# A nanobody against DnaK, mutation by mutation

The nanobody covered a patch near the C-terminal end of its target, the molecular chaperone DnaK (the sequence here may represent only one domain). The patch combined a short helix, which exposed both hydrophobic and acidic side chains, with the proline-containing loops on either side and an edge of the N-terminal helix. All structures and outcomes described here came from computation, and none was checked in an experiment.

Target sequence: MADSDRVRELLHAEDAATRRLIATLSSDIKDLSAAREGDNSDDEHDPEGSTLAFERSQADTLLRQSEERLIAIAEAEQRLERGTFGICTLCGNPIPEVRLEIRPYAPTCVACAS

Starting nanobody: QVQLQESGGGLVQAGGSLRLSCAASGYTDSINAMGWYRQAPGKEREFVAAIDSDGRTIYADSVKGRFTISRDNAKNTVYLQMNSLKPEDTAVYYCAAVTVLSPSEQYWGQGTQVTVSS

Co-folded model of the target and the binder:
């Protein structure tokens, strides 16, 4: 893992991307809710209308995951400020560099991740 | 225990392409993420690209749009497709991996030389 400046850049980029995704998902959920109120099941080749319900459920799941990611990013920024970034919060061992490049917000090594 | 073996390096002219491979062996079921680093003479090793078990990818800014990382789970192999190569890409490229079984360790390959001539 690179120095503190690279970590800040990774976390800032992840925060920005996550906020954009939340905005998109919030809009999609609003649109899917409106479509459900005016649903014509003949607009699809699925007469049960289950496609809209499935899409809404997927969007809800992704939104919750994205909101949790923002919290994790904020906590990772705090660890960076304290000088504890890169140390697993559960076992105290170092978190490998590749994992932090992919998920800079990760508070734990992969074994301690639920 | 995971062993990593890189291949696909060589000499190529600027603007050309190469595809690097990193084959993993040993306790490969435990691999959580794999990636590529590079080190030019006299410089610090730097991150290039990585992919995790969920298929999430990340790239260094210097290679975005030119390099693509991909994975073949059946072969426990990760690829780095390098397009539009520049002399600045000349380096030894190292494969790295993280496992669930040794979660604080990062495994490294021996490296493969990529040389881009102008």
């Amino acid at each position: 893992m690179a120095d503190s400046d690279r970590v800040r850049e990774l976390l800032h980029a992840e925060d920005a991307a996550t906020r954009r995704l939340i905005a998109t998902l919030s809009s999609d959920i609003k649109d899917l809710s409106a479509a459900r109120e005016g649903d014509n099941s003949d607009d699809e080749h699925d007469p049960e209308g289950s496609t809209l319900a499935f899409e809404r459920s997927q969007a809800d799941t992704l939104l919750r995951q994205s909101e949790e990611r923002l919290i994790a990013i904020a906590e990772a920024e705090q660890r960076l400020e304290r000088g504890t970034f890169g140390i697993c919060t559960l076992c105290g061992n170092p978190i490998p560099e590749v994992r932090l490049e992919i998920r800079p917000y990760a508070p734990t090594c992969v074994a301690c991740a639920s | 225990q995971v062993q990593l073996q890189e291949s696909g390096g060589g000499l190529v002219q600027a603007g050309g392409s190469l595809r690097l491979s990193c084959a993993a062996s040993g306790y490969t079921d435990s691999i959580n993420a794999m990636g590529w680093y590079r080190q030019a003479p006299g410089k610090e090793r730097e991150f290039v690209a990585a992919i995790d078990s969920d298929g999430r990818t990340i790239y260094a800014d210097s290679v975005k749009g030119r390099f693509t990382i991909s994975r073949d789970n059946a072969k426990n192999t990760v690829y780095l497709q390098m397009n539009s190569l520049k002399p600045e890409d000349t380096a030894v490229y190292y494969c790295a991996a993280v496992t669930v079984l040794s979660p604080s360790e990062q495994y490294w390959g021996q490296g493969t030389q990529v040389t881009v001539s102008s």

Residues are numbered sequentially along each chain, not by an antibody scheme. In the starting model, the binder's CDR2 gathered around target I102 and formed salt bridges with target E14 and R103. CDR3 lay across target P94, P96, V98 and the stretch from C109 to A111, where CDR1 also touched. The binder's framework residues Y37 and F47 covered target E97, V98, E101 and R6. Every mutation below was made in the binder.

## Round 1: Q106L

Q106L, in CDR3, was predicted to bind far worse than the starting design. The glutamine had packed on target V98 and hydrogen-bonded to the backbone of target E97 and V98, whereas the variant had no reliable bound pose. Leucine can offer hydrophobic packing, but its side chain cannot hydrogen-bond, so the loss of that backbone anchor was the likely cause. Q106 stayed.

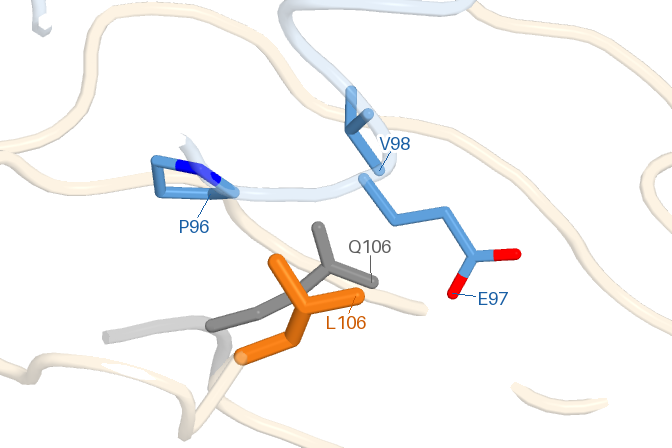
Q106L, laid onto the earlier design's pose near target P96, E97 and V98, with the old side chain in gray, the new one in orange and target residues in blue. Only one of the repeated predictions is pictured each time, with dashes for its possible hydrogen bonds; the text counts only contacts that most of the models share.

## Round 2: N32L

With N32L in CDR1, the modelled interaction became much weaker. The asparagine had rested against target V110, and with leucine the nanobody could not be placed with confidence. A hydrophobic side chain might seem a natural partner for valine, but the result suggested that asparagine's compact shape or polarity mattered, perhaps to the conformation of the loop. The starting design was kept.

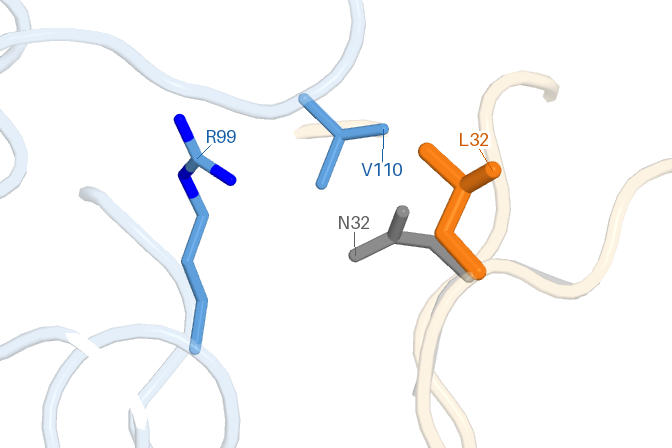
N32L beside target R99 and V110.

## Round 3: N32S/V100Q

The pair N32S/V100Q was expected to reduce affinity. Binder N32 in CDR1 and V100 in CDR3 had both packed on target V110, and no dependable pose remained after the change. Shortening one side chain and making the other polar may have left that valine poorly covered, although the two effects could not be separated. Neither mutation was carried forward.

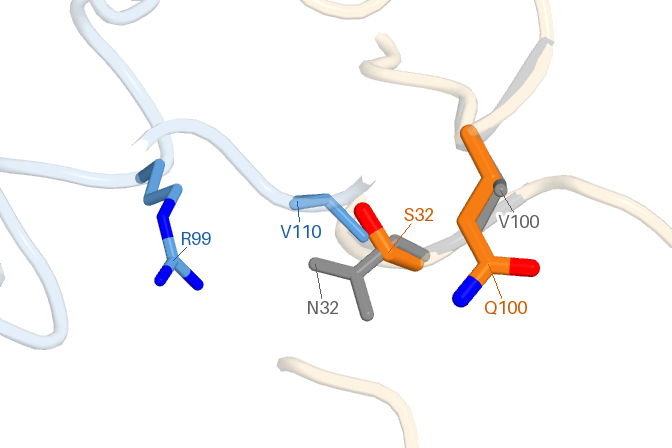
N32S and V100Q near target R99 and V110.

## Round 4: I51A

I51A, in CDR2, was predicted to bind better than the starting design. Isoleucine had only grazed target I102, and alanine did the same, while binder Y37 lost its packing on target E97. These contacts did not explain the gain. Position 51 usually faces into the nanobody, so a smaller side chain may have let CDR2 settle differently. The I51A variant became the best design so far.

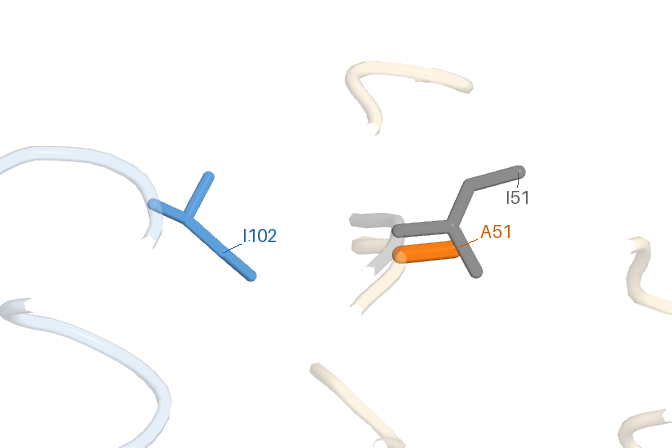
I51A next to target I102.

## Round 5: A50Y

A50Y made the nanobody much less likely to bind, by the model. The alanine, at the base of CDR2, had packed directly on target I102, and the tyrosine variant yielded no convincing complex. Where a methyl group already reaches the target, there is probably little room for an aromatic ring. Alanine was retained.

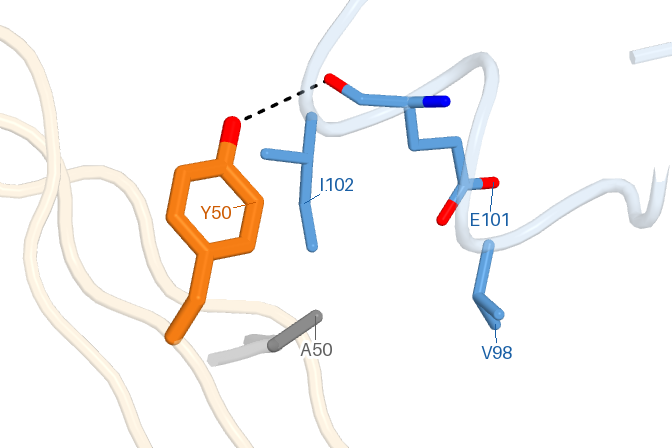
A50Y among target V98, E101 and I102.

## Round 6: D52L/Q106V

The D52L/Q106V variant was expected to be a far weaker binder than the best design so far. Binder D52 had packed on target I102 and formed a salt bridge with R103, while Q106 had held the backbone of target E97 and V98. Neither replacement could make those polar interactions, and the binding pose became uncertain. Since leucine at 106 had been enough to unsettle the pose in round 1, the cost of D52L itself remained unknown. Both mutations were dropped.

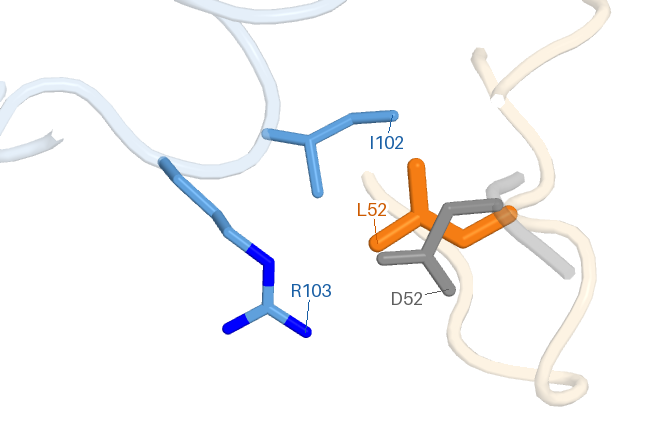
D52L, laid onto the earlier design's pose, beside target I102 and R103.

## Round 7: I58K

I58K, in CDR2, was expected to enhance affinity. Isoleucine had simply packed on target I102. Lysine kept that packing and added a salt bridge with target E14 and a hydrogen bond to the I102 backbone, although binder S104 lost a contact with target N93.

Lysine probably suited the site because its hydrocarbon stem could cover a hydrophobic residue while its charged tip reached polar partners beyond. The best design so far now carried I51A/I58K.

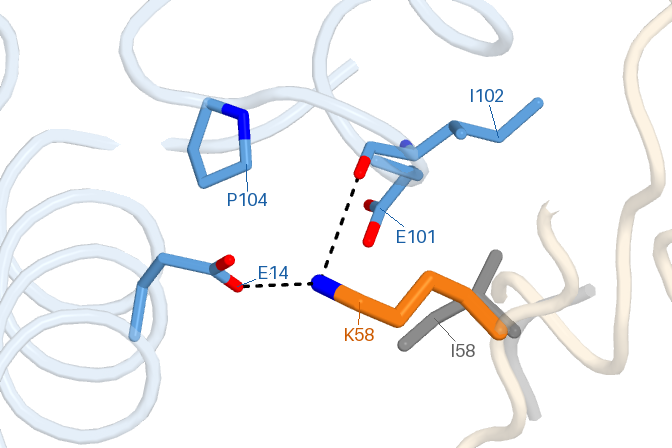
I58K with target E14, E101, I102 and P104.

## Round 8: V98S/S104D

After the CDR3 mutations V98S/S104D, predicted binding was far worse. Binder V98 had packed against P96 and V98 of the target, and binder S104 against target P94. The variant found no well-defined pose. Serine would cover the hydrophobic patch less well than valine, and aspartate put a charge beside a proline, but either change could have been responsible. The pair was discarded.

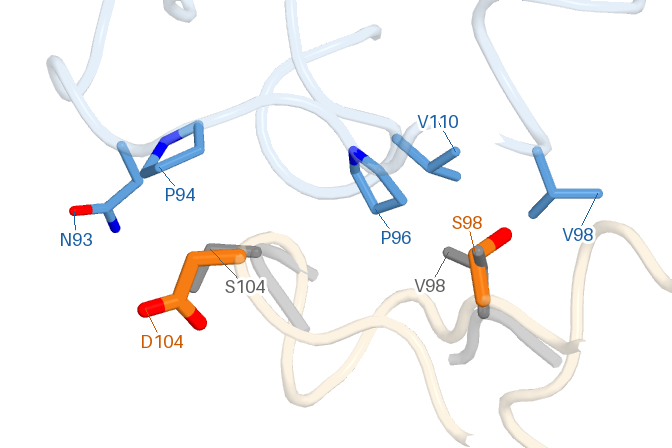
V98S and S104D near target N93, P94, P96, V98 and V110.

## Round 9: D52E

D52E left the expected affinity about the same. Glutamate preserved the packing on target I102 and the salt bridge with R103, and also packed against that arginine. Nearby, binder K58 lost its salt bridge with target E14 and shifted its backbone hydrogen bond from target I102 to E101. The site appeared to accept either acid, with the gains and losses perhaps cancelling. D52 remained in place.

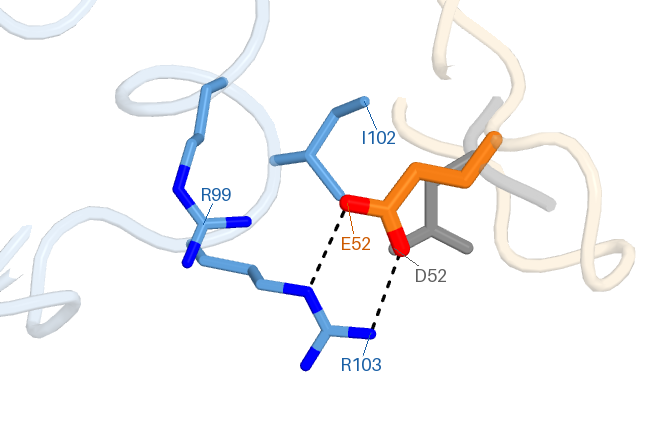
D52E beside target R99, I102 and R103.

## Round 10: S104E

S104E, in CDR3, was predicted to bind about as well as the best design so far. Serine had touched target P94, whereas glutamate packed on N93, and binder Y37 regained its contact with target E97. The new charge formed no salt bridge, so the mutation seemed to trade one peripheral contact for another. It was not adopted in this round.

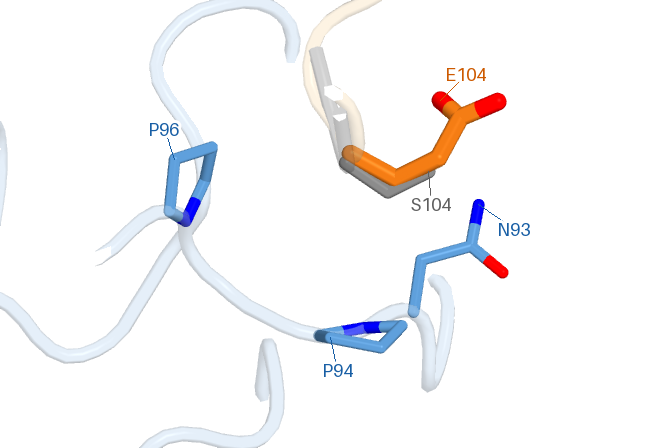
S104E alongside target N93, P94 and P96.

## Round 11: K58L

K58L was expected to reduce affinity sharply. Leucine could supply neither the salt bridge with target E14 nor the hydrogen bond to the I102 backbone, and the model no longer settled on a pose. Lost polarity was probably only part of the reason, because isoleucine had supported a pose here earlier. Leucine's different branching may also have fitted poorly against target I102. Lysine was kept.

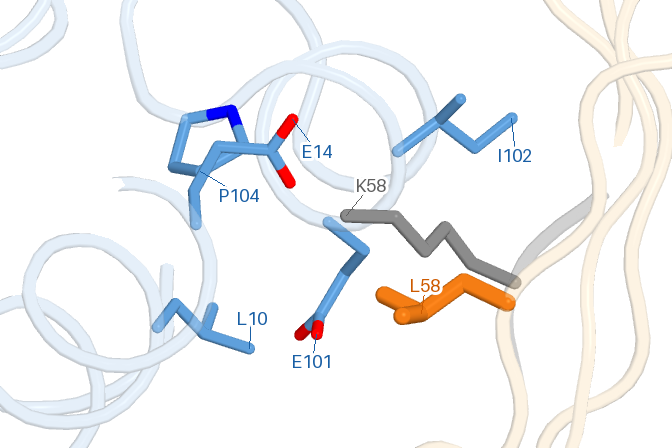
K58L near target L10, E14, E101 and I102.

## Round 12: S104K

With S104K, the nanobody was expected to be a much weaker binder. It still had a pose, in which lysine packed on target N93 instead of P94. Glutamate had made the same switch with no predicted penalty, so the contacts did not account for the difference. The positive charge may have been unfavorable here, although no repelling partner was evident. The mutation was set aside.

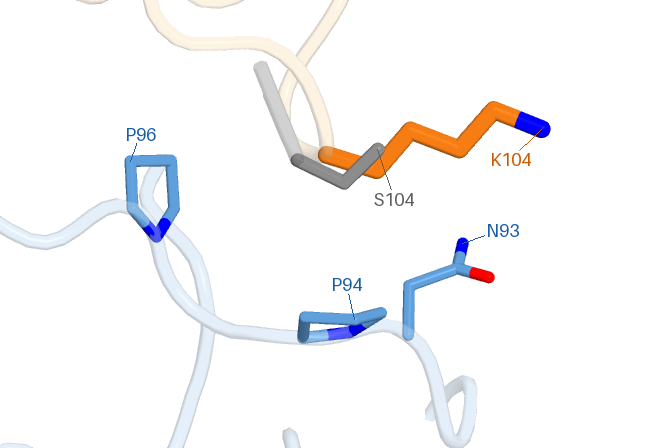
S104K alongside target N93, P94 and P96.

## Round 13: R56S/K58I

R56S/K58I, both in CDR2, weakened the modelled interaction greatly. Each original residue had formed a salt bridge with target E14, packed on I102 and hydrogen-bonded to its backbone. Binder R56 had also packed on target R103, despite lying close to the like charges of R69 and R103. No trustworthy pose survived the change.

Restoring isoleucine made this variant identical to the round 4 design except for R56S. That design did have a pose, which suggested that the arginine's contacts outweighed any repulsion. Both basic residues stayed.

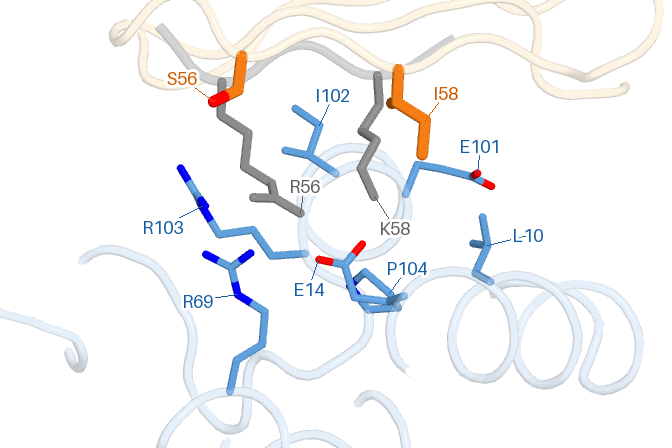
R56S and K58I near target E14, R69, I102 and R103.

## Round 14: N32F

By the model, N32F was far less likely to bind. Phenylalanine packed on target V110 as asparagine had, but contacts changed elsewhere. Binder Y37 gained packing on target E97 and lost a hydrogen bond to the backbone of target V98. Binder K58 lost its hydrogen bond to target I102, and binder V98 came away from target V98. Together with the leucine result, this suggested that a larger hydrophobic group at position 32 disturbed the wider fit. N32 was retained.

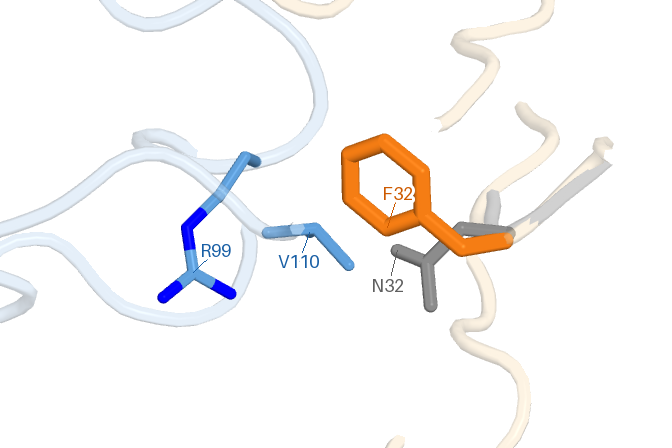
N32F beside target R99 and V110.

## Round 15: A33T/S104E

A33T/S104E was predicted to bind better than the best design so far. In CDR1, alanine had scarcely reached target V98 and I102, whereas threonine packed on target V98. Glutamate at 104 again exchanged target P94 for N93. Elsewhere, binder V98 moved from target V98 to V110, and binder V100 left target V110. Binder Y37 regained target E97, and the hydrogen bond from binder K58 moved from the backbone of target I102 to that of E101.

S104E alone had made little difference in round 10, so the gain probably came from A33T, by itself or in concert with the glutamate. Threonine's small branched side chain plausibly filled a gap that alanine had left. Both mutations were carried forward.

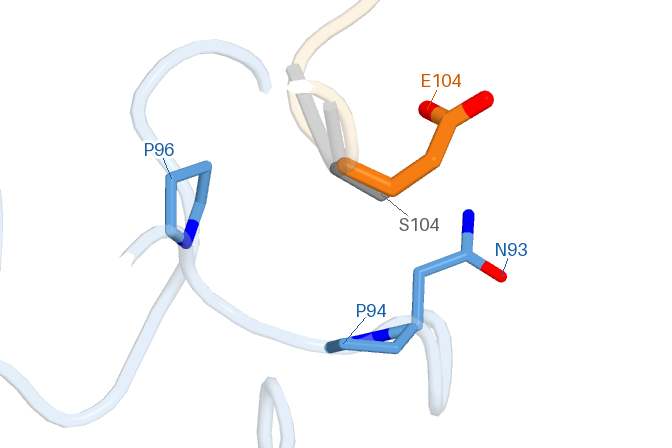
S104E, one mutation of the pair, with target N93, P94 and P96.

## Round 16: K58W

K58W was predicted to bind much worse. Lysine had bridged to target E14, hydrogen-bonded to the E101 backbone and packed on I102, and with tryptophan the complex could not be modelled confidently. The rigid indole removed the charge and was probably too bulky for a space that had accommodated lysine and isoleucine. K58 stayed.

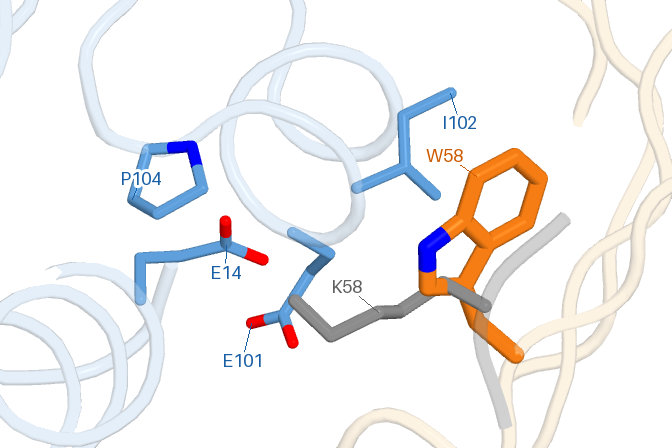
K58W with target E14, E101, I102 and P104.

## The final design

The best design overall came from round 15 and carried A33T/I51A/I58K/S104E. It was predicted to bind far better than the starting nanobody, although confidence in its modelled interface was only moderate. That model also showed a salt bridge between framework R45 of the binder and target E97.

Final nanobody: QVQLQESGGGLVQAGGSLRLSCAASGYTDSINTMGWYRQAPGKEREFVAAADSDGRTKYADSVKGRFTISRDNAKNTVYLQMNSLKPEDTAVYYCAAVTVLSPEEQYWGQGTQVTVSS

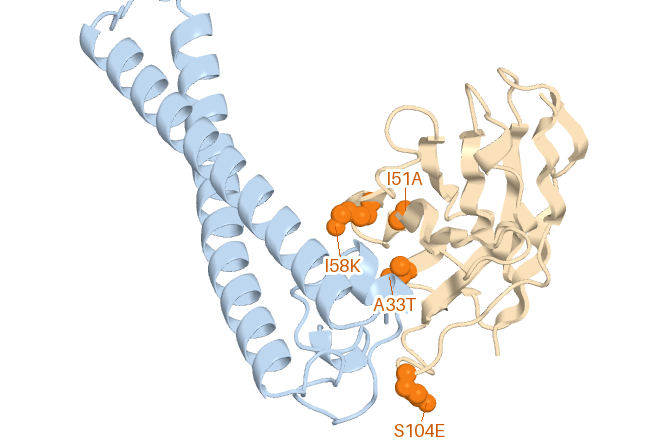
The whole final complex, with the target in pale blue, the binder in pale orange and the side chains that differ from the start as orange spheres.

## What this target wants from a binder

The predictions favored a close fit around target I102, bordered by complementary charges. On the binder, this meant a small residue at 50, an acid at 52 facing target R103 alongside D54, and long basic side chains at 56 and 58 reaching target E14 and the backbone of E101 and I102. Alanine was preferred to isoleucine at 51, for reasons the contacts did not reveal.

Around target V98, the models favored threonine at binder position 33 and a glutamine at 106 that could hydrogen-bond to the backbone. Asparagine at 32 and the valines at 98 and 100 covered target P96, V110 and A111, though the valines were only ever changed together with other positions. Position 104 tolerated serine or glutamate.

The predictions argued against lysine at 104, against removing the basic pair in CDR2, and against leucine at 32, 58 or 106 and aromatic rings at 32, 50 or 58. Even beside the target's hydrophobic residues, they favored side chains that combined modest packing with a well-placed polar group.